Designing a minibinder for a Listeria booriae oxidoreductase

A phenylalanine sits between two lysines on a loop of our target, offering a binder an oily ring with a positive charge on either side. The target is an SDR family NAD(P)-dependent oxidoreductase from Listeria booriae, and the binder is a helical protein of 89 residues. Every structure and binding effect here is computed, not measured.

Here is the target: MKVALLTGVTGDLGEYIYQALVRDNYKVYSISRKNSDVIENGIVSDLSNSADIQKLEERISQIEKIDLVINCASVFKFKTIDDIRIEDFTESHLVNTIAPFVIIRGALNGLSRSDNPLVINISSDMAINANQTSMAYGTSKCALNYLTGNLAKILIDKGIRVNTISPASIDGNKINELFSGSDITNADGGRVKRSEIYNGISFLIQNKSTIGENLTISGGNLL

And here is the starting binder: SSRERDIKQAAAIMMAQVAFQGLTEEQREKLKEIAKNYLKTGKLEKSDLDVVGVDDDAKEILYDFVNFTVKNGVMPDEEMIDKFIDALN

Modelled complex:
Amino acid sequence: MKVALLTGVTGDLGEYIYQALVRDNYKVYSISRKNSDVIENGIVSDLSNSADIQKLEERISQIEKIDLVINCASVFKFKTIDDIRIEDFTESHLVNTIAPFVIIRGALNGLSRSDNPLVINISSDMAINANQTSMAYGTSKCALNYLTGNLAKILIDKGIRVNTISPASIDGNKINELFSGSDITNADGGRVKRSEIYNGISFLIQNKSTIGENLTISGGNLL
Amino acid sequence: SSRERDIKQAAAIMMAQVAFQGLTEEQREKLKEIAKNYLKTGKLEKSDLDVVGVDDDAKEILYDFVNFTVKNGVMPDEEMIDKFIDALN
Repeated sequence: MKVALLTGVTGDLGEYIYQALVRDNYKVYSISRKNSDVIENGIVSDLSNSADIQKLEERISQIEKIDLVINCASVFKFKTIDDIRIEDFTESHLVNTIAPFVIIRGALNGLSRSDNPLVINISSDMAINANQTSMAYGTSKCALNYLTGNLAKILIDKGIRVNTISPASIDGNKINELFSGSDITNADGGRVKRSEIYNGISFLIQNKSTIGENLTISGGNLL
Repeated sequence: SSRERDIKQAAAIMMAQVAFQGLTEEQREKLKEIAKNYLKTGKLEKSDLDVVGVDDDAKEILYDFVNFTVKNGVMPDEEMIDKFIDALN
């Protein structure tokens, strides 16, 4: 049975990925910061707390084999220049950049025992396409992209592939439906489906020559 | 501009996906009243969120959500405050 490690399972995208992996016969170790009792095999960790992340690293190191790591957890700190605080940056970078690194490092022994080990970091098109509200979020995802490149170069010698998926606004929650009659769409006039993100994950699983790449699934927002 | 409005609305949607997790209907009603009072008076303090009855981490998230959405015109009137906060029930 294939083994996956997944963060962000309580978010809309993370929950979708969890269910899709279970359907694809993965045993999923799920990491969430709160209210993880809904998900079986859950590991509770606060990724905004450095001591918790250190304990999480040790817990992950005890997993014998890991075939897939998906870092999907994020904090979304959106503020204008007048309202943004230093803490918004530090929390965003700790959760969105540093925690993925620590999780991957904890998973190295488990990944080394897989026949086809893969790490996927879920980033954002806001890492590439800056805007007025995304200084903390966007910079943390930009740093994640750079770190992914570092790890891809280091871990290729161990046979471990490291890639990024960068989505735009994703459809499929109730609040998006409130604005469905508005102009909140990607450049193609739509929103990215969660199934399209999972199709990207499946592509990366199957395509062993795709290494150190950033797969953008943005509905044309990066043109 | 309409692009700037779209960016602010998208940010608000992303914030809401986390902010409203685990809130009861009664807690959402309190949040509506806080947002409406902020809209009327132009004043919002973190302590105003105390009546919602959430932990300090959740209180900060709710404060940031209300401040951003009212200040930036995502919830420009009482009708939109009701609609936005109810959309997550």

That phenylalanine is F78. The binder's first helix lies against it, the fourth reaches the flanking K77 and K79, and the fifth covers a hydrophobic patch at target I175, L178 and F179. Swaps are always in the binder, and each mutant is made from, and compared with, the best design so far.

We begin with Q21S+E60L+L88N, which is predicted to bind far worse. Binder Q21 normally hydrogen-bonds to the backbone of target T10, and binder L88 rests on target I175. Disturbing either could hurt, but the mutant cannot be placed reliably, and we cannot single out one swap.

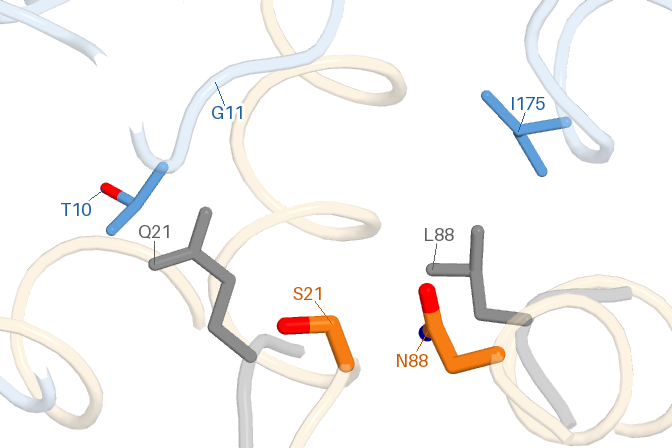
L88N and Q21S, overlaid on the earlier pose, with old side chains gray, new ones orange and target T10, G11 and I175 blue. Here and below, any dashes link polar atoms that lie close in one sampled model; the text counts only contacts that most of the models share.

With A11Q, predicted affinity is lower. This small first-helix alanine sits against target F78. Glutamine may be hard to accommodate in this design, though its placement is too uncertain to tell.

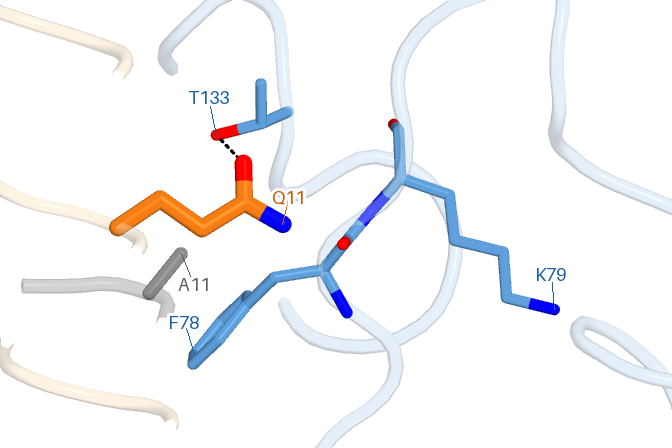
A11Q beside target F78, K79 and T133.

A11Y+Q17F gives much lower predicted affinity and no dependable model of the complex. Binder Q17 only grazes target D12, so crowding between the new tyrosine and target F78 is a tempting explanation, but either ring could be responsible.

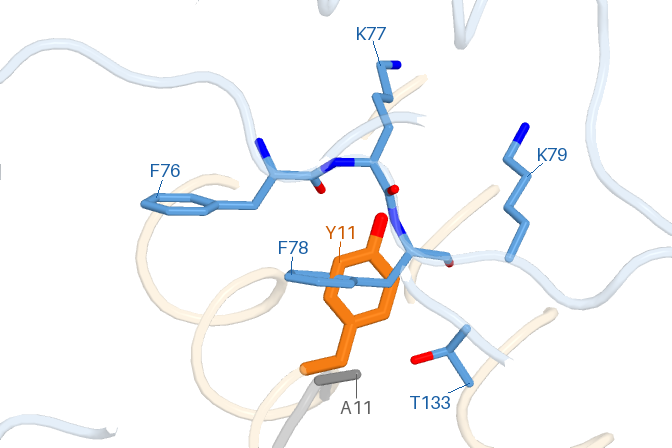
A11Y, overlaid on the earlier pose, near target F76, F78 and T133.

K46E+K83L leaves predicted affinity about the same. The third helix sheds a positive charge near target R85, the new fifth-helix leucine settles on target L178, and binder E60 gains a salt bridge to target K77. These contacts look favorable and do not explain the flat result, so we stay with the starting design.

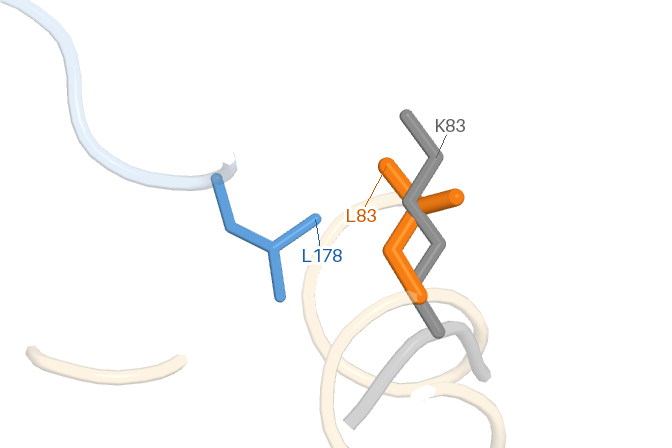
K83L next to target L178.

For D55N, the prediction is essentially unchanged binding. This loop aspartate just brushes target K34, and asparagine finds no lasting partner. Binder Q21 adds a hydrogen bond to target T10, but the swap is not kept.

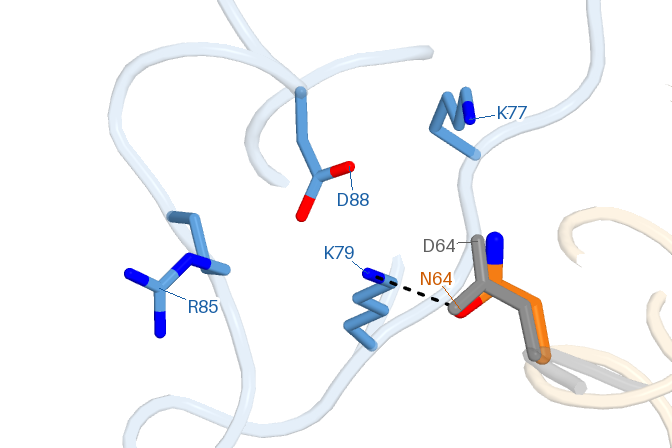
D64N among target K77, K79, R85 and D88.



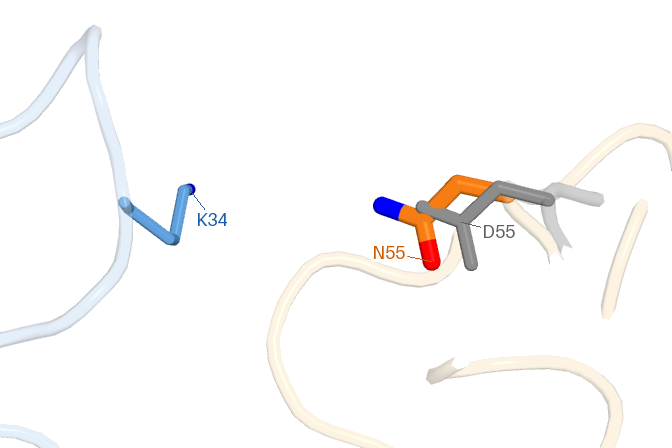
D55N near target K34.

Alongside that mutant, and in fact just before it, comes D64N, which is predicted to bind far worse. The fourth-helix aspartate forms salt bridges with target K77 and K79. Asparagine has nearly the same shape without the charge, and the binder no longer finds a clear position. That suggests the charge matters, despite the nearby target D88.

Now take D57Y, which is predicted to bind better. The fourth-helix aspartate lies close to another acid, target D46, whereas tyrosine leans on target R33. Relief of repulsion and the new packing may both help. This becomes the best design so far.

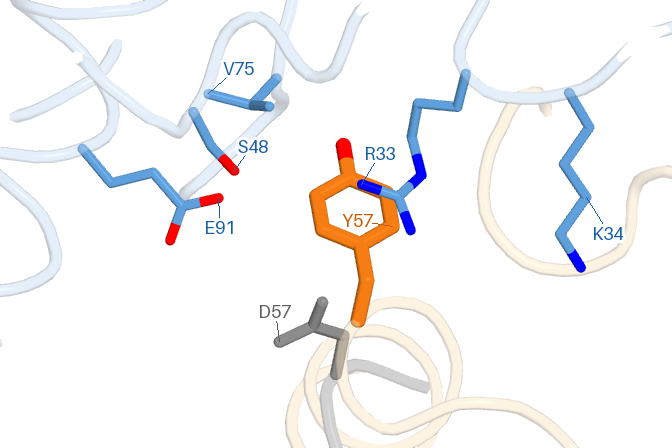
D57Y with target R33, K34 and their neighbors.

Predicted affinity is higher with Q9R+K46L. In the first helix, arginine lies against target F179 and I184 just as glutamine does. Leucine at 46 has no stable contact, but removes a positive charge near target R85. We cannot divide the credit, and both swaps go forward.

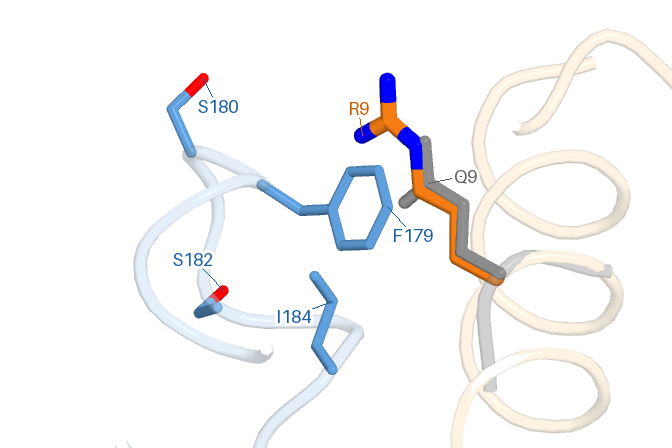
Q9R beside target F179, S182 and I184.

R9E+Y57D is predicted to bind much worse. Glutamate still touches target F179 and I184, while aspartate gains a salt bridge to target R33 but again sits near target D46. The added negative charge may be the cost, since the packing partners are unchanged.

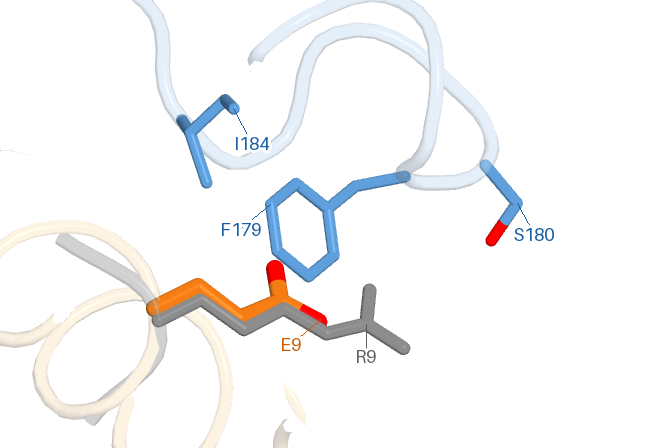
R9E near target F179, S180 and I184.

With D64Q, predicted affinity is far lower, and the bound arrangement is uncertain. Glutamine, like asparagine, cannot form salt bridges with target K77 and K79. Two neutral amides of different length thus point to a need for the negative charge.

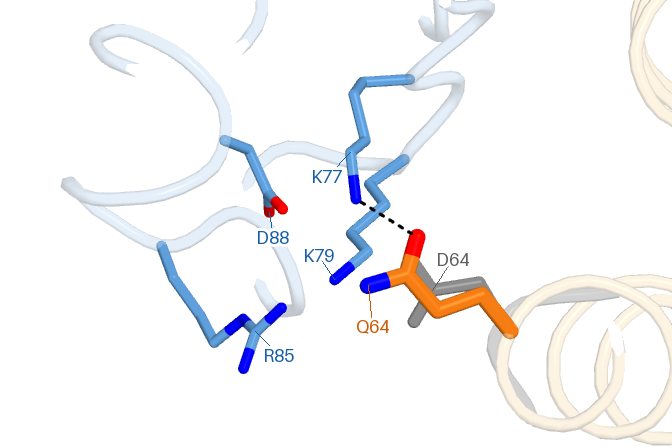
D64Q among target K77, K79, R85 and D88.

A87D makes predicted affinity much lower. The fifth-helix alanine nestles against target K174 and I175. We have no trustworthy placement for the mutant, but a charged group probably pays dearly for shedding water beside this hydrophobic patch.

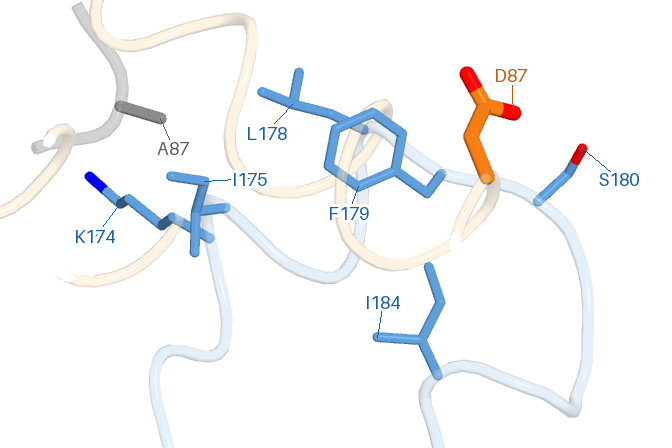
A87D, overlaid on the earlier pose, near target K174, I175 and L178.

Q21E is predicted to bind about as well as the best design so far. The loop glutamine hydrogen-bonds to target T10, and glutamate holds no consistent contact, so those bonds appear to contribute little. We keep glutamine.

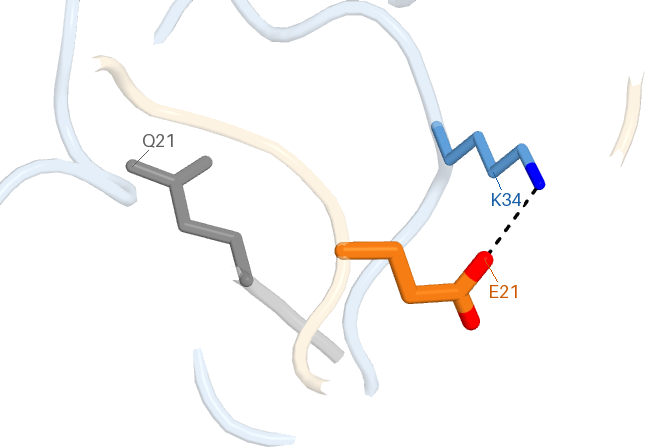
Q21E near target K34, with the old binder overlaid on the new pose.

R9E on its own gives lower predicted affinity. Glutamate keeps the contacts with target F179 and I184 and even adds a hydrogen bond to target S182, so the contacts do not explain the loss. An acid may be unwelcome in the neighborhood of target D183. The larger drop with R9E+Y57D suggests that losing the tyrosine also costs something in that pair.

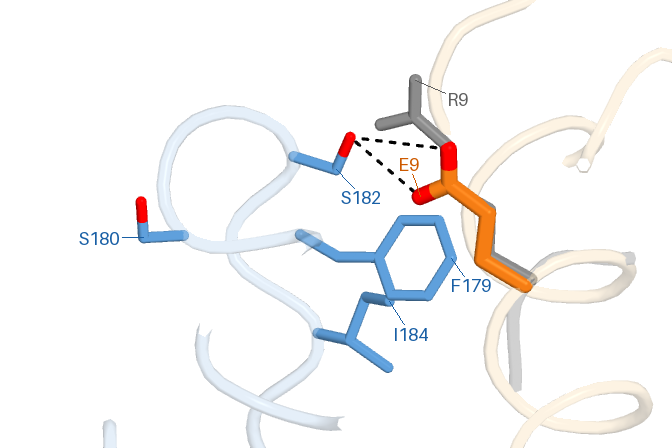
R9E beside target F179, S182 and I184.

The mutant I7K+K8L+V74Y is predicted to bind far worse. Before the swaps, binder I7 touches target N131, binder K8 skims target T133, and binder V74, in a loop, meets target F179. A moved charge or a bulky ring could disrupt this fit, but without a reliable structure the cause stays open.

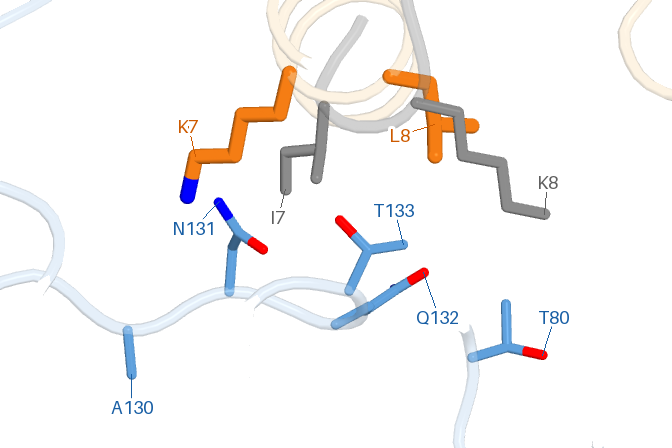
I7K and K8L near target N131, Q132 and T133.

For K8R+F68H+L88E, predicted affinity is much lower, with no settled binding mode. Binder F68, in the fourth helix, fits against target F78, K79 and T133, and binder L88 covers target I175. Making both more polar plausibly weakens the packing, though no swap is tested alone.

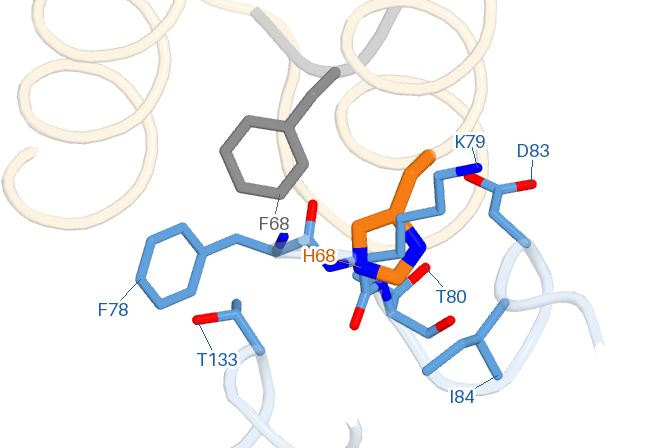
F68H, overlaid on the earlier pose, beside target F78, K79 and T133.

A10I is predicted to bind better. Alanine at this first-helix position makes no persistent contact, while isoleucine reaches target I170 and I184. The larger, branched side chain seems to fill unused hydrophobic space, and we carry it forward.

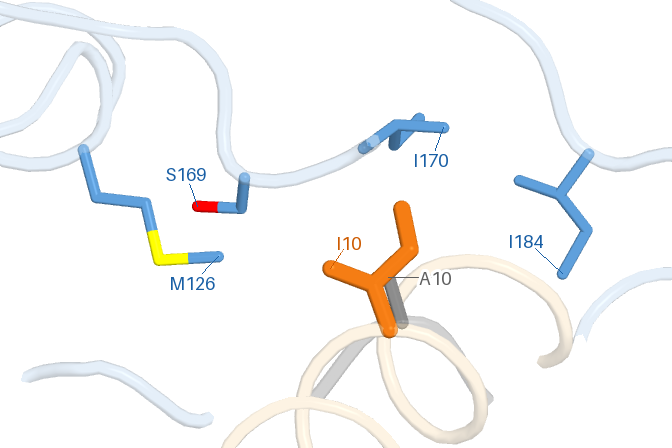
A10I among target M126, S169, I170 and I184.

With A11Q+Y57D+T69S, predicted affinity is higher, and all three swaps stay. Glutamine keeps the contact with target F78, reaches target M126, and hydrogen-bonds to target N131 and T133. Aspartate at 57 pairs with target R33, while neither residue at 69 holds on to the target. Elsewhere, binder E4 gains a hydrogen bond to the backbone of target Q132, and binder M14 loses touch with target Y137.

The glutamine looks persuasive, but remember that A11Q alone lowers predicted affinity in the starting design. Its value may depend on its companions or on intervening swaps, such as neighboring A10I.

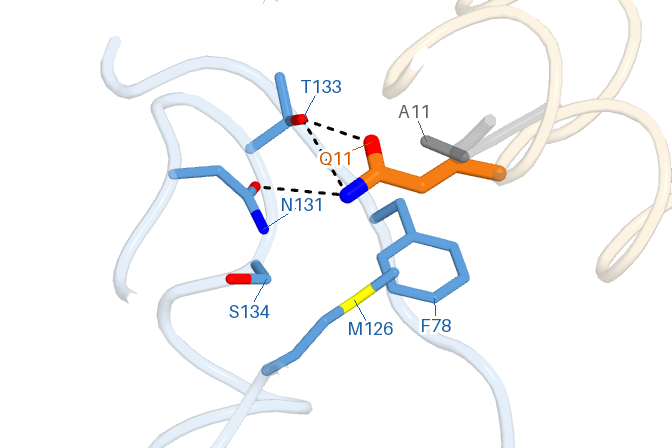
A11Q among target F78, M126, N131 and T133.

Q11M+N67R is predicted to bind far worse. Methionine retains the packing against target F78 and M126 but loses the hydrogen bonds to target N131 and T133, and binder E4, I7 and K8 also lose contacts with that loop. In the fourth helix, arginine trades a hydrogen bond to target D83 for a salt bridge. The lost polar network is the likelier cause, though the arginine may share the blame.

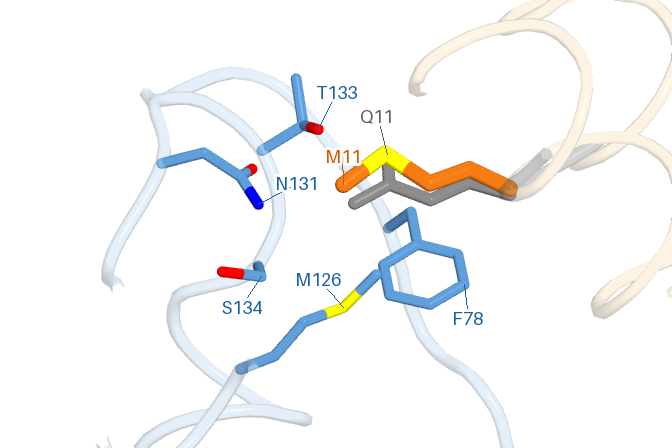
Q11M among target F78, M126, N131 and T133.

The best design overall therefore carries Q9R+A10I+A11Q+K46L+T69S, with position 57 back at its original aspartate. It is predicted to bind far better than the start, and its interface is modelled with confidence.

Here is its sequence: SSRERDIKRIQAIMMAQVAFQGLTEEQREKLKEIAKNYLKTGKLELSDLDVVGVDDDAKEILYDFVNFSVKNGVMPDEEMIDKFIDALN

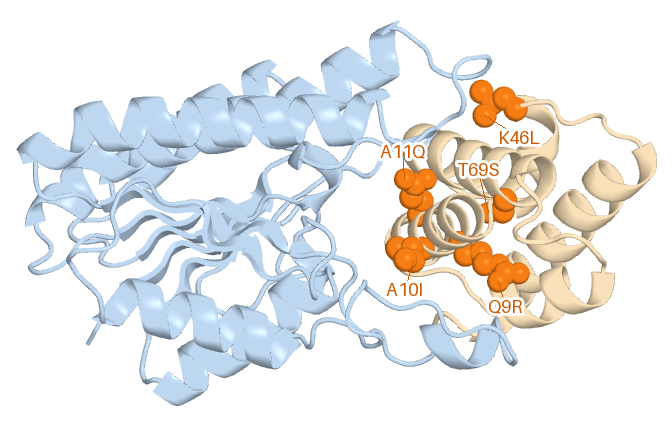
The whole final complex, with the target pale blue, the binder pale orange and side chains that differ from the start as orange spheres.

So what does this target want? The predictions favor hydrophobic side chains on two patches. Binder M14, M15, V18 and F68 gather around target F76 and F78, while binder I10, I13, M80, F84 and A87 cover target I175, L178, F179 and I184. Isoleucine at 10 has the most direct support as an improvement there.

Around that core, they favor a negative charge at binder position 64 for the two target lysines, arginine over glutamate at 9, and, in the final setting, a glutamine at 11 that both packs and hydrogen-bonds. Position 57 can meet target R33 with tyrosine or aspartate, although tyrosine wins the only isolated comparison. Loop positions 21 and 55 tolerate conservative swaps.

The predictions argue against neutralizing binder D64 or placing acids at 9 and 87. Less certainly, because the swaps come in groups, they also discourage tyrosine or methionine at 11 and polar replacements for binder F68 and L88.